The target is an acyl-ACP thioesterase-like C-terminal domain-containing protein from an unclassified Akkermansia, possibly just one domain of it.

Target sequence: MKNLQPEVREWTAERRDMDSNRHINNAAYLVWALESLPEAWQEEHALIGIHLHFRKESHAGEQMKSLLFRQENLTCHHIMQGDELRAEAVLEWDV

Starting minibinder, 65 residues: MEEIIRINLPLPDLEGESAEVWIRKMPDGSIRVRIEANGETVFDEVLDPDWKFLEQVLAVLAQLN

The binder's first strand pairs, backbone to backbone, with the target strand running from Ile48 to Phe54. Beside it, a binder helix covers a hydrophobic surface that includes target Ala27, Leu30 and Leu34. All structures and outcomes here are computed, not measured.

Each round makes substitutions in the template, the best design so far. Residues belong to the binder unless marked as the target's.

## Round 1: Lys25Val and Leu61Glu

Lys25 pairs with target Ile48, and Leu61 nestles among target Ala27, Leu30, Leu52 and Phe54. Do these substitutions raise predicted binding?

They don't; they lower it sharply. Val25 keeps the pairing, but Glu61 finds no steady contact, the binder shifts and more helix packing is lost. A carboxylate probably cannot settle into so hydrophobic a patch.

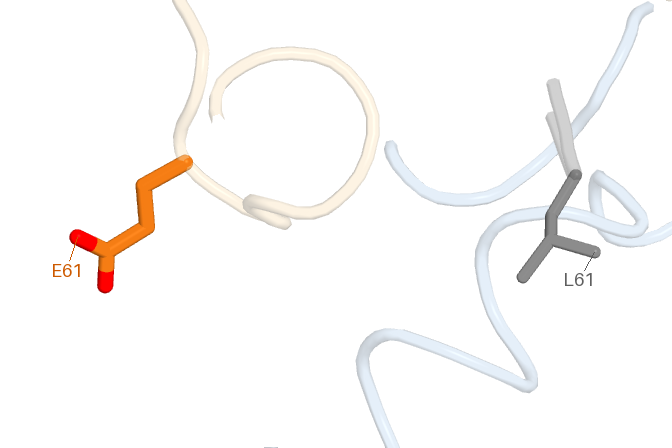
Leu61Glu, old side chain gray and new orange, with the old binder overlaid on the new pose; target residues, blue elsewhere, are too distant to draw. Throughout, dashed lines are the polar contacts of just the one model drawn; some don't hold up in repeat predictions, and the text doesn't count them.

## Round 2: Glu20Leu, Ile23Arg and Leu54Met

Glu20 hydrogen-bonds to target His51, Ile23 pairs with and rests against target Ile50, and Leu54 touches target Leu34. True or false: this variant is predicted to bind less tightly than the template?

True, far less tightly. In a shifted pose, Leu20 meets target His51, Arg23 bonds to the backbone of target Leu47 and Ile48, and Met54 touches target Leu30. Pairing with target Ile50, Leu52 and Phe54 disappears, perhaps because accommodating arginine's charge displaces the strand.

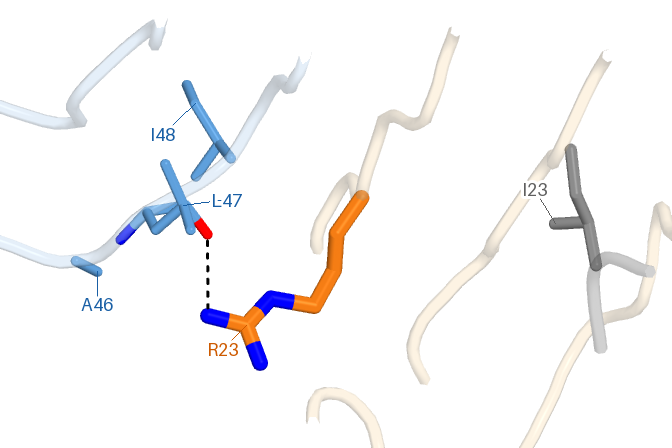
Ile23Arg with target Ala46, Leu47 and Ile48, the old binder overlaid on the new pose.

## Round 3: Glu20Ser and Leu61Phe

Glu20 contacts target His51 and His53, while Leu61 fills the hydrophobic patch. What's the verdict on this pair?

Unfavorable: much weaker predicted binding. Ser20 only grazes the histidines. Phe61 keeps leucine's partners and adds target Asn26, but the binder shifts and Leu54 leaves target Leu34. The ring's bulk, the lost hydrogen bond at position 20, or both may be responsible.

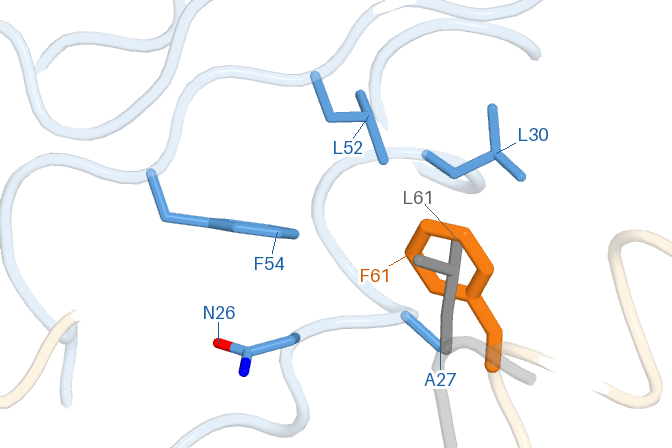
Leu61Phe with target Asn26, Ala27, Leu30, Leu52 and Phe54.

## Round 4: Phe53Leu and Leu54Phe

In the helix, Phe53 lies against target Leu47 and Ile48, and Leu54 against target Leu34. Does swapping them compromise predicted binding?

Yes, severely, and the binder can no longer be placed reliably. The composition is unchanged, which suggests that it matters where each hydrophobic shape sits.

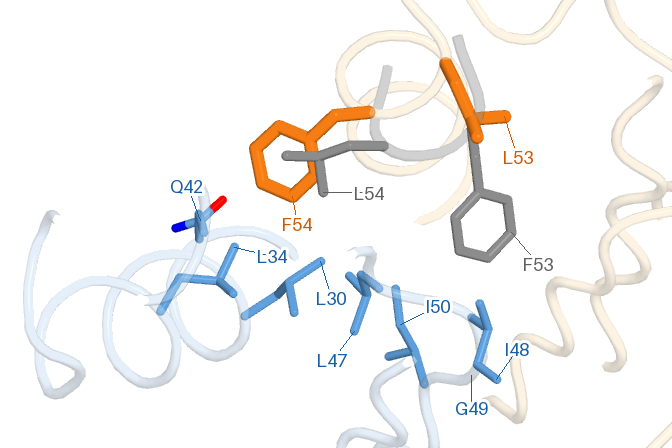
Phe53Leu and Leu54Phe with target Leu30, Leu34, Gln42 and Leu47 through Ile50.

## Round 5: Glu17Lys, Val33Ile and Ala62Ser

Loop residue Glu17 brushes target Phe54, Val33 in the second strand has no steady target contact, and helix residue Ala62 skims target Asn25 and Ala27. Would you say these substitutions raise predicted binding?

They do, and all three enter the template. Ser62 gains a hydrogen bond from its backbone to target Asn25, while Lys17 and Ile33 have no lasting target partner. That bond may help, but its contribution isn't isolated.

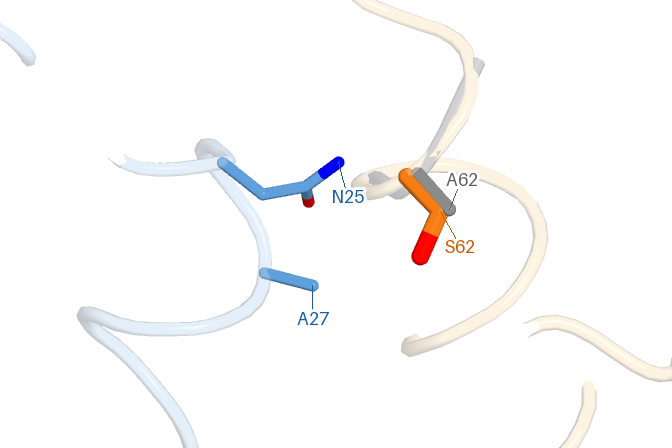
Ala62Ser with target Asn25 and Ala27.

## Round 6: Arg24Glu and Ser62Leu

Arg24 forms a salt bridge with target Glu92, and Ser62 bonds to target Asn25. True or false: replacing both weakens predicted binding?

True, by a wide margin. Both interactions give way to glancing contacts, and Ile23 and Leu58 lose packing. The charge reversal plausibly hurts, though Leu62 may also disturb the helix's seating.

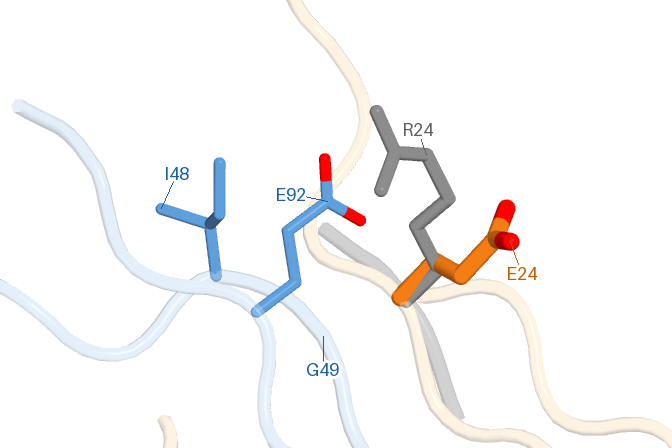
Arg24Glu with target Ile48, Gly49 and Glu92.

## Round 7: Ser18His, Ala19Gln and Ile23Thr

Ser18 hydrogen-bonds to target His53, while Ala19 and Ile23 pair with target Phe54 and Ile50. What's the binding verdict here?

Unfavorable: the prediction is far weaker. Gln19 gains a bond to target Asn26 and leans on target Phe54, but His18 loses serine's bond and Val21 loses its packing. Thr23 keeps only the backbone pairing. The lost hydrophobic contacts may outweigh the gains.

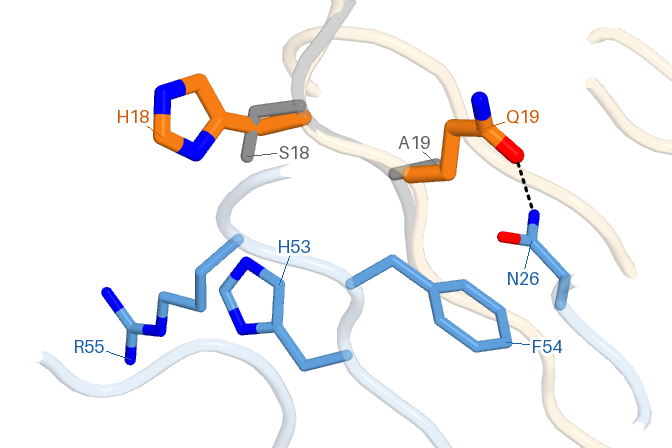
Ala19Gln and Ser18His with target Asn26, His53, Phe54 and Arg55.

## Round 8: Glu20Thr and Val21Asn

Glu20 engages target His51 and His53; Val21 pairs with target Leu52 and touches target Phe54. Do these substitutions compromise modelled binding?

Yes, greatly, leaving no trustworthy pose to inspect. Asparagine is polar and favors strands less than valine does, so it may undermine both packing and pairing.

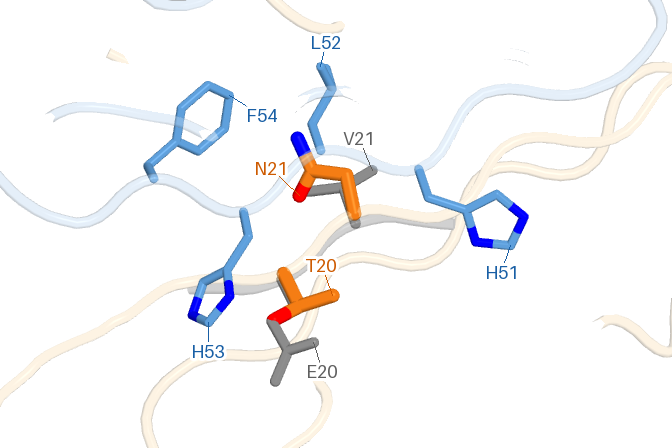
Val21Asn and Glu20Thr with target His51 through Phe54.

## Round 9: Val21Leu and Ile23Tyr

Val21 and Ile23 rest on target Phe54 and Ile50. Do larger side chains here raise predicted binding?

They don't; it falls steeply, and the binder's placement is uncertain. Both original residues branch close to the backbone, a shape that suits strands and may fit this space better.

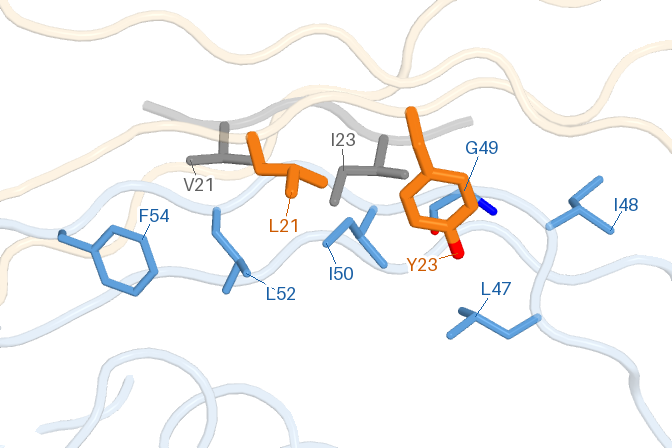
Ile23Tyr and Val21Leu with target Leu47 through Ile50, Leu52 and Phe54, the variant overlaid on the template's pose.

## Round 10: Ser18Glu and Asn65Gln

Ser18 bonds to target His53, and the terminal Asn65 lightly touches target Asp19, Asn21 and Asn26. True or false: this variant is expected to bind less tightly?

False; it is predicted to bind more tightly and becomes the template. Glu18 bonds to and lies against target His53, adding a salt bridge to target Arg55. Gln65 hydrogen-bonds to target Asn21. Longer reach at either position could explain the gain, which comes despite Val57 leaving target Ile50.

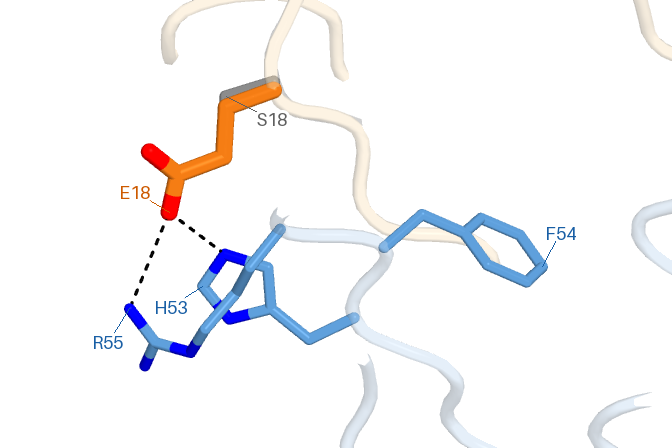
Ser18Glu with target His53, Phe54 and Arg55.

## Round 11: Ile23Tyr, Ser30Thr and Gln63Glu

Ile23 sits on target Ile50, whereas Ser30 in the second strand and Gln63 in the helix lack steady target contacts. What's the verdict on this trio?

Unfavorable: much weaker computed binding, without a dependable pose. Tyrosine is the likeliest cause, as it alone replaces an interface residue.

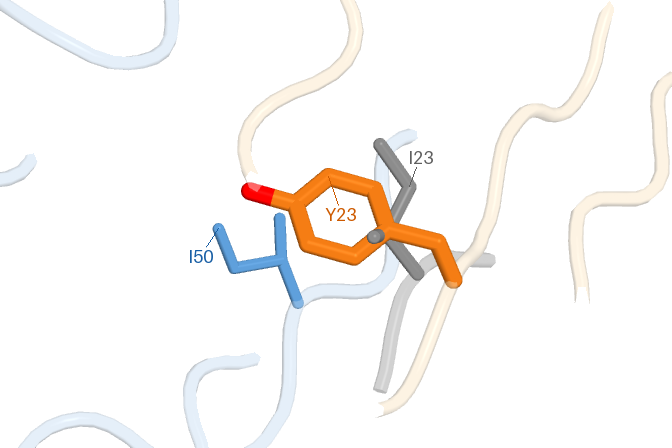
Ile23Tyr with target Ile50.

## Round 12: Ile23Tyr and Glu55Phe

Ile23 contacts target Ile50, while helix residue Glu55 has no regular target partner. Does this combination compromise predicted binding?

Yes, heavily. No reliable arrangement emerges, so contacts cannot explain it, though crowding by the tyrosine ring is plausible.

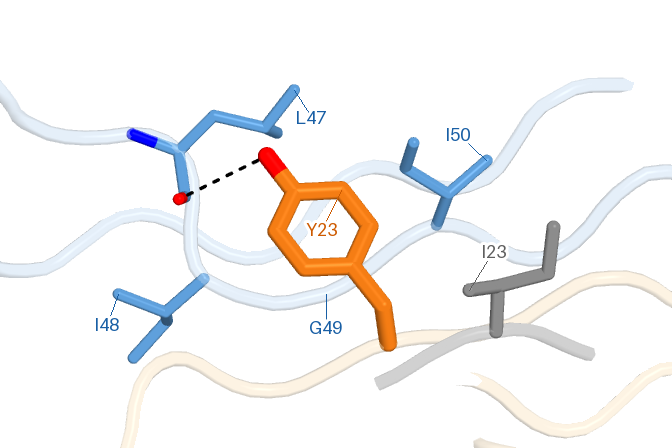
Ile23Tyr with target Leu47 through Ile50.

## Round 13: Ala19Ile and Ile23Tyr

Ala19 and Ile23 pair with target Phe54 and Ile50. Would you expect enlarging both to raise binding?

It doesn't; predicted binding drops a long way. Both new residues pair with and press against those partners, but the pose shifts. Glu20 loses its bond to target His51, and Phe53 trades target Ile48 and Gly49 for Ile50. The added bulk seems to fit only at its neighbors' expense.

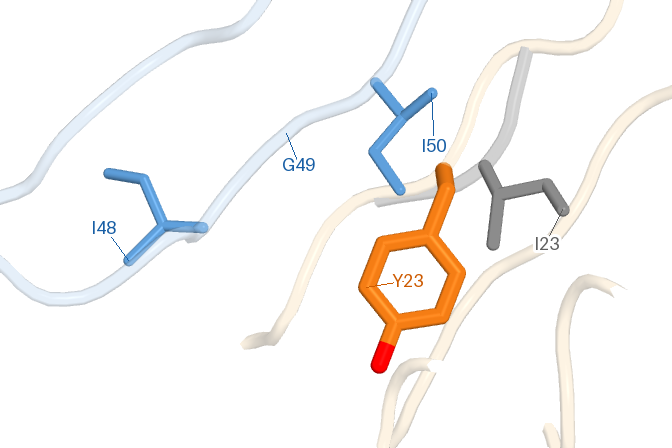
Ile23Tyr with target Ile48, Gly49 and Ile50.

## Round 14: Ile23Tyr, Glu55Phe and Ala59Ser

Ile23 meets target Ile50; neither helix residue steadily touches the target. True or false: this variant's modelled binding is weaker than the template's?

True, far weaker, and its pose is unresolved. Adding Ser59 does not rescue the round 12 pair, probably because the bulk at position 23 remains.

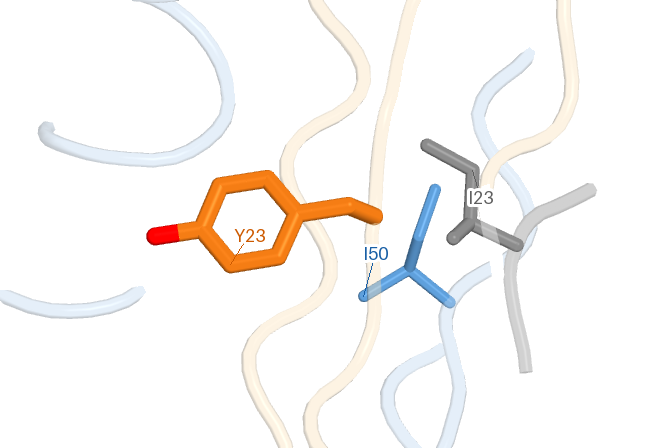
Ile23Tyr with target Ile50, the variant overlaid on the template's pose.

## Round 15: Glu15Asp, Ile23Asn and Leu61Tyr

Loop residue Glu15 lies near the like-charged target Glu57, Ile23 covers target Ile50, and Leu61 occupies the hydrophobic patch. What's the verdict?

Unfavorable: predicted binding is greatly reduced, with no convincing pose. Aspartate keeps the negative charge, while the other substitutions put polar groups at two hydrophobic positions, a likely cost.

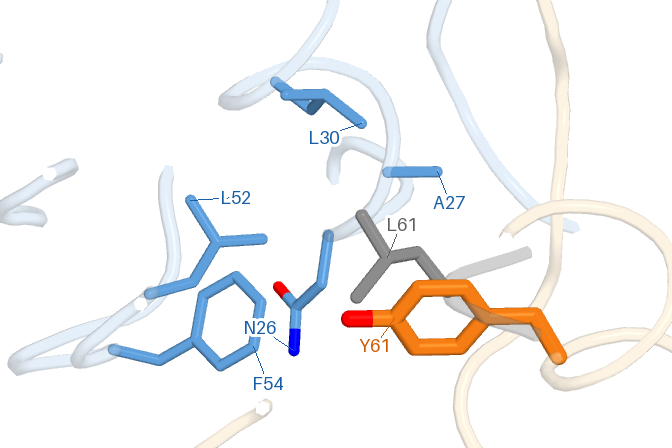
Leu61Tyr with target Asn26, Ala27, Leu30, Leu52 and Phe54.

## Round 16: Glu18Met, Glu20Tyr and Arg24Ile

Between them, Glu18 and Glu20 engage target His51, His53 and Arg55. In this template, Arg24 merely grazes target Ile48 and Gly49. Does replacing all three compromise predicted binding?

Yes, substantially, and the binder's position becomes unclear. Removing both carboxylates probably deprives the target's histidines and arginine of suitable partners.

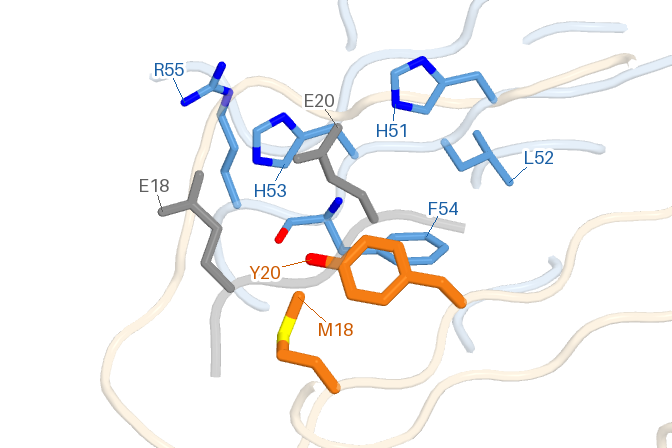
Glu18Met and Glu20Tyr with target His51 through Arg55, the variant overlaid on the template's pose.

## What the target wants

The best design by prediction comes from round 10 and carries Glu17Lys, Ser18Glu, Val33Ile, Ala62Ser and Asn65Gln. Its interface is modelled with confidence.

Final sequence: MEEIIRINLPLPDLEGKEAEVWIRKMPDGSIRIRIEANGETVFDEVLDPDWKFLEQVLAVLSQLQ

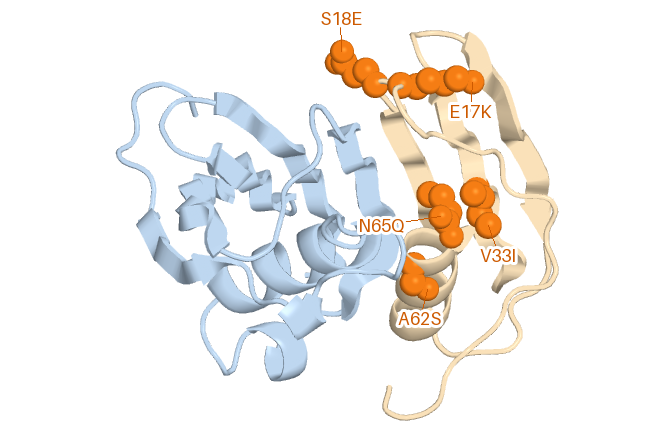
The final complex, target pale blue and binder pale orange, with side chains that differ from the start as orange spheres.

The predictions favor a binder strand whose positions 19, 21, 23 and 25 pair with target Phe54, Leu52, Ile50 and Ile48, with compact, branched hydrophobic residues such as Val21 and Ile23. Glutamates at 18 and 20 suit target His51, His53 and Arg55. On the helix, Phe53, Leu54, Leu58 and Leu61 cover the hydrophobic surface. Near the chain's end, the backbones of Ser62 and Leu64 bond to target Asn25 and Asn26, and polar Gln65 reaches target Asn21.

The predictions disfavor variants with charged, polar or aromatic residues at 23 or 61, replacements of Glu20 or Val21, the swap of 53 and 54, or Arg24Glu together with Ser62Leu. Because every round changes several residues, these preferences for individual positions remain inferences. Overall, the favored designs keep the hydrophobic center intact and add polar contacts around its edge.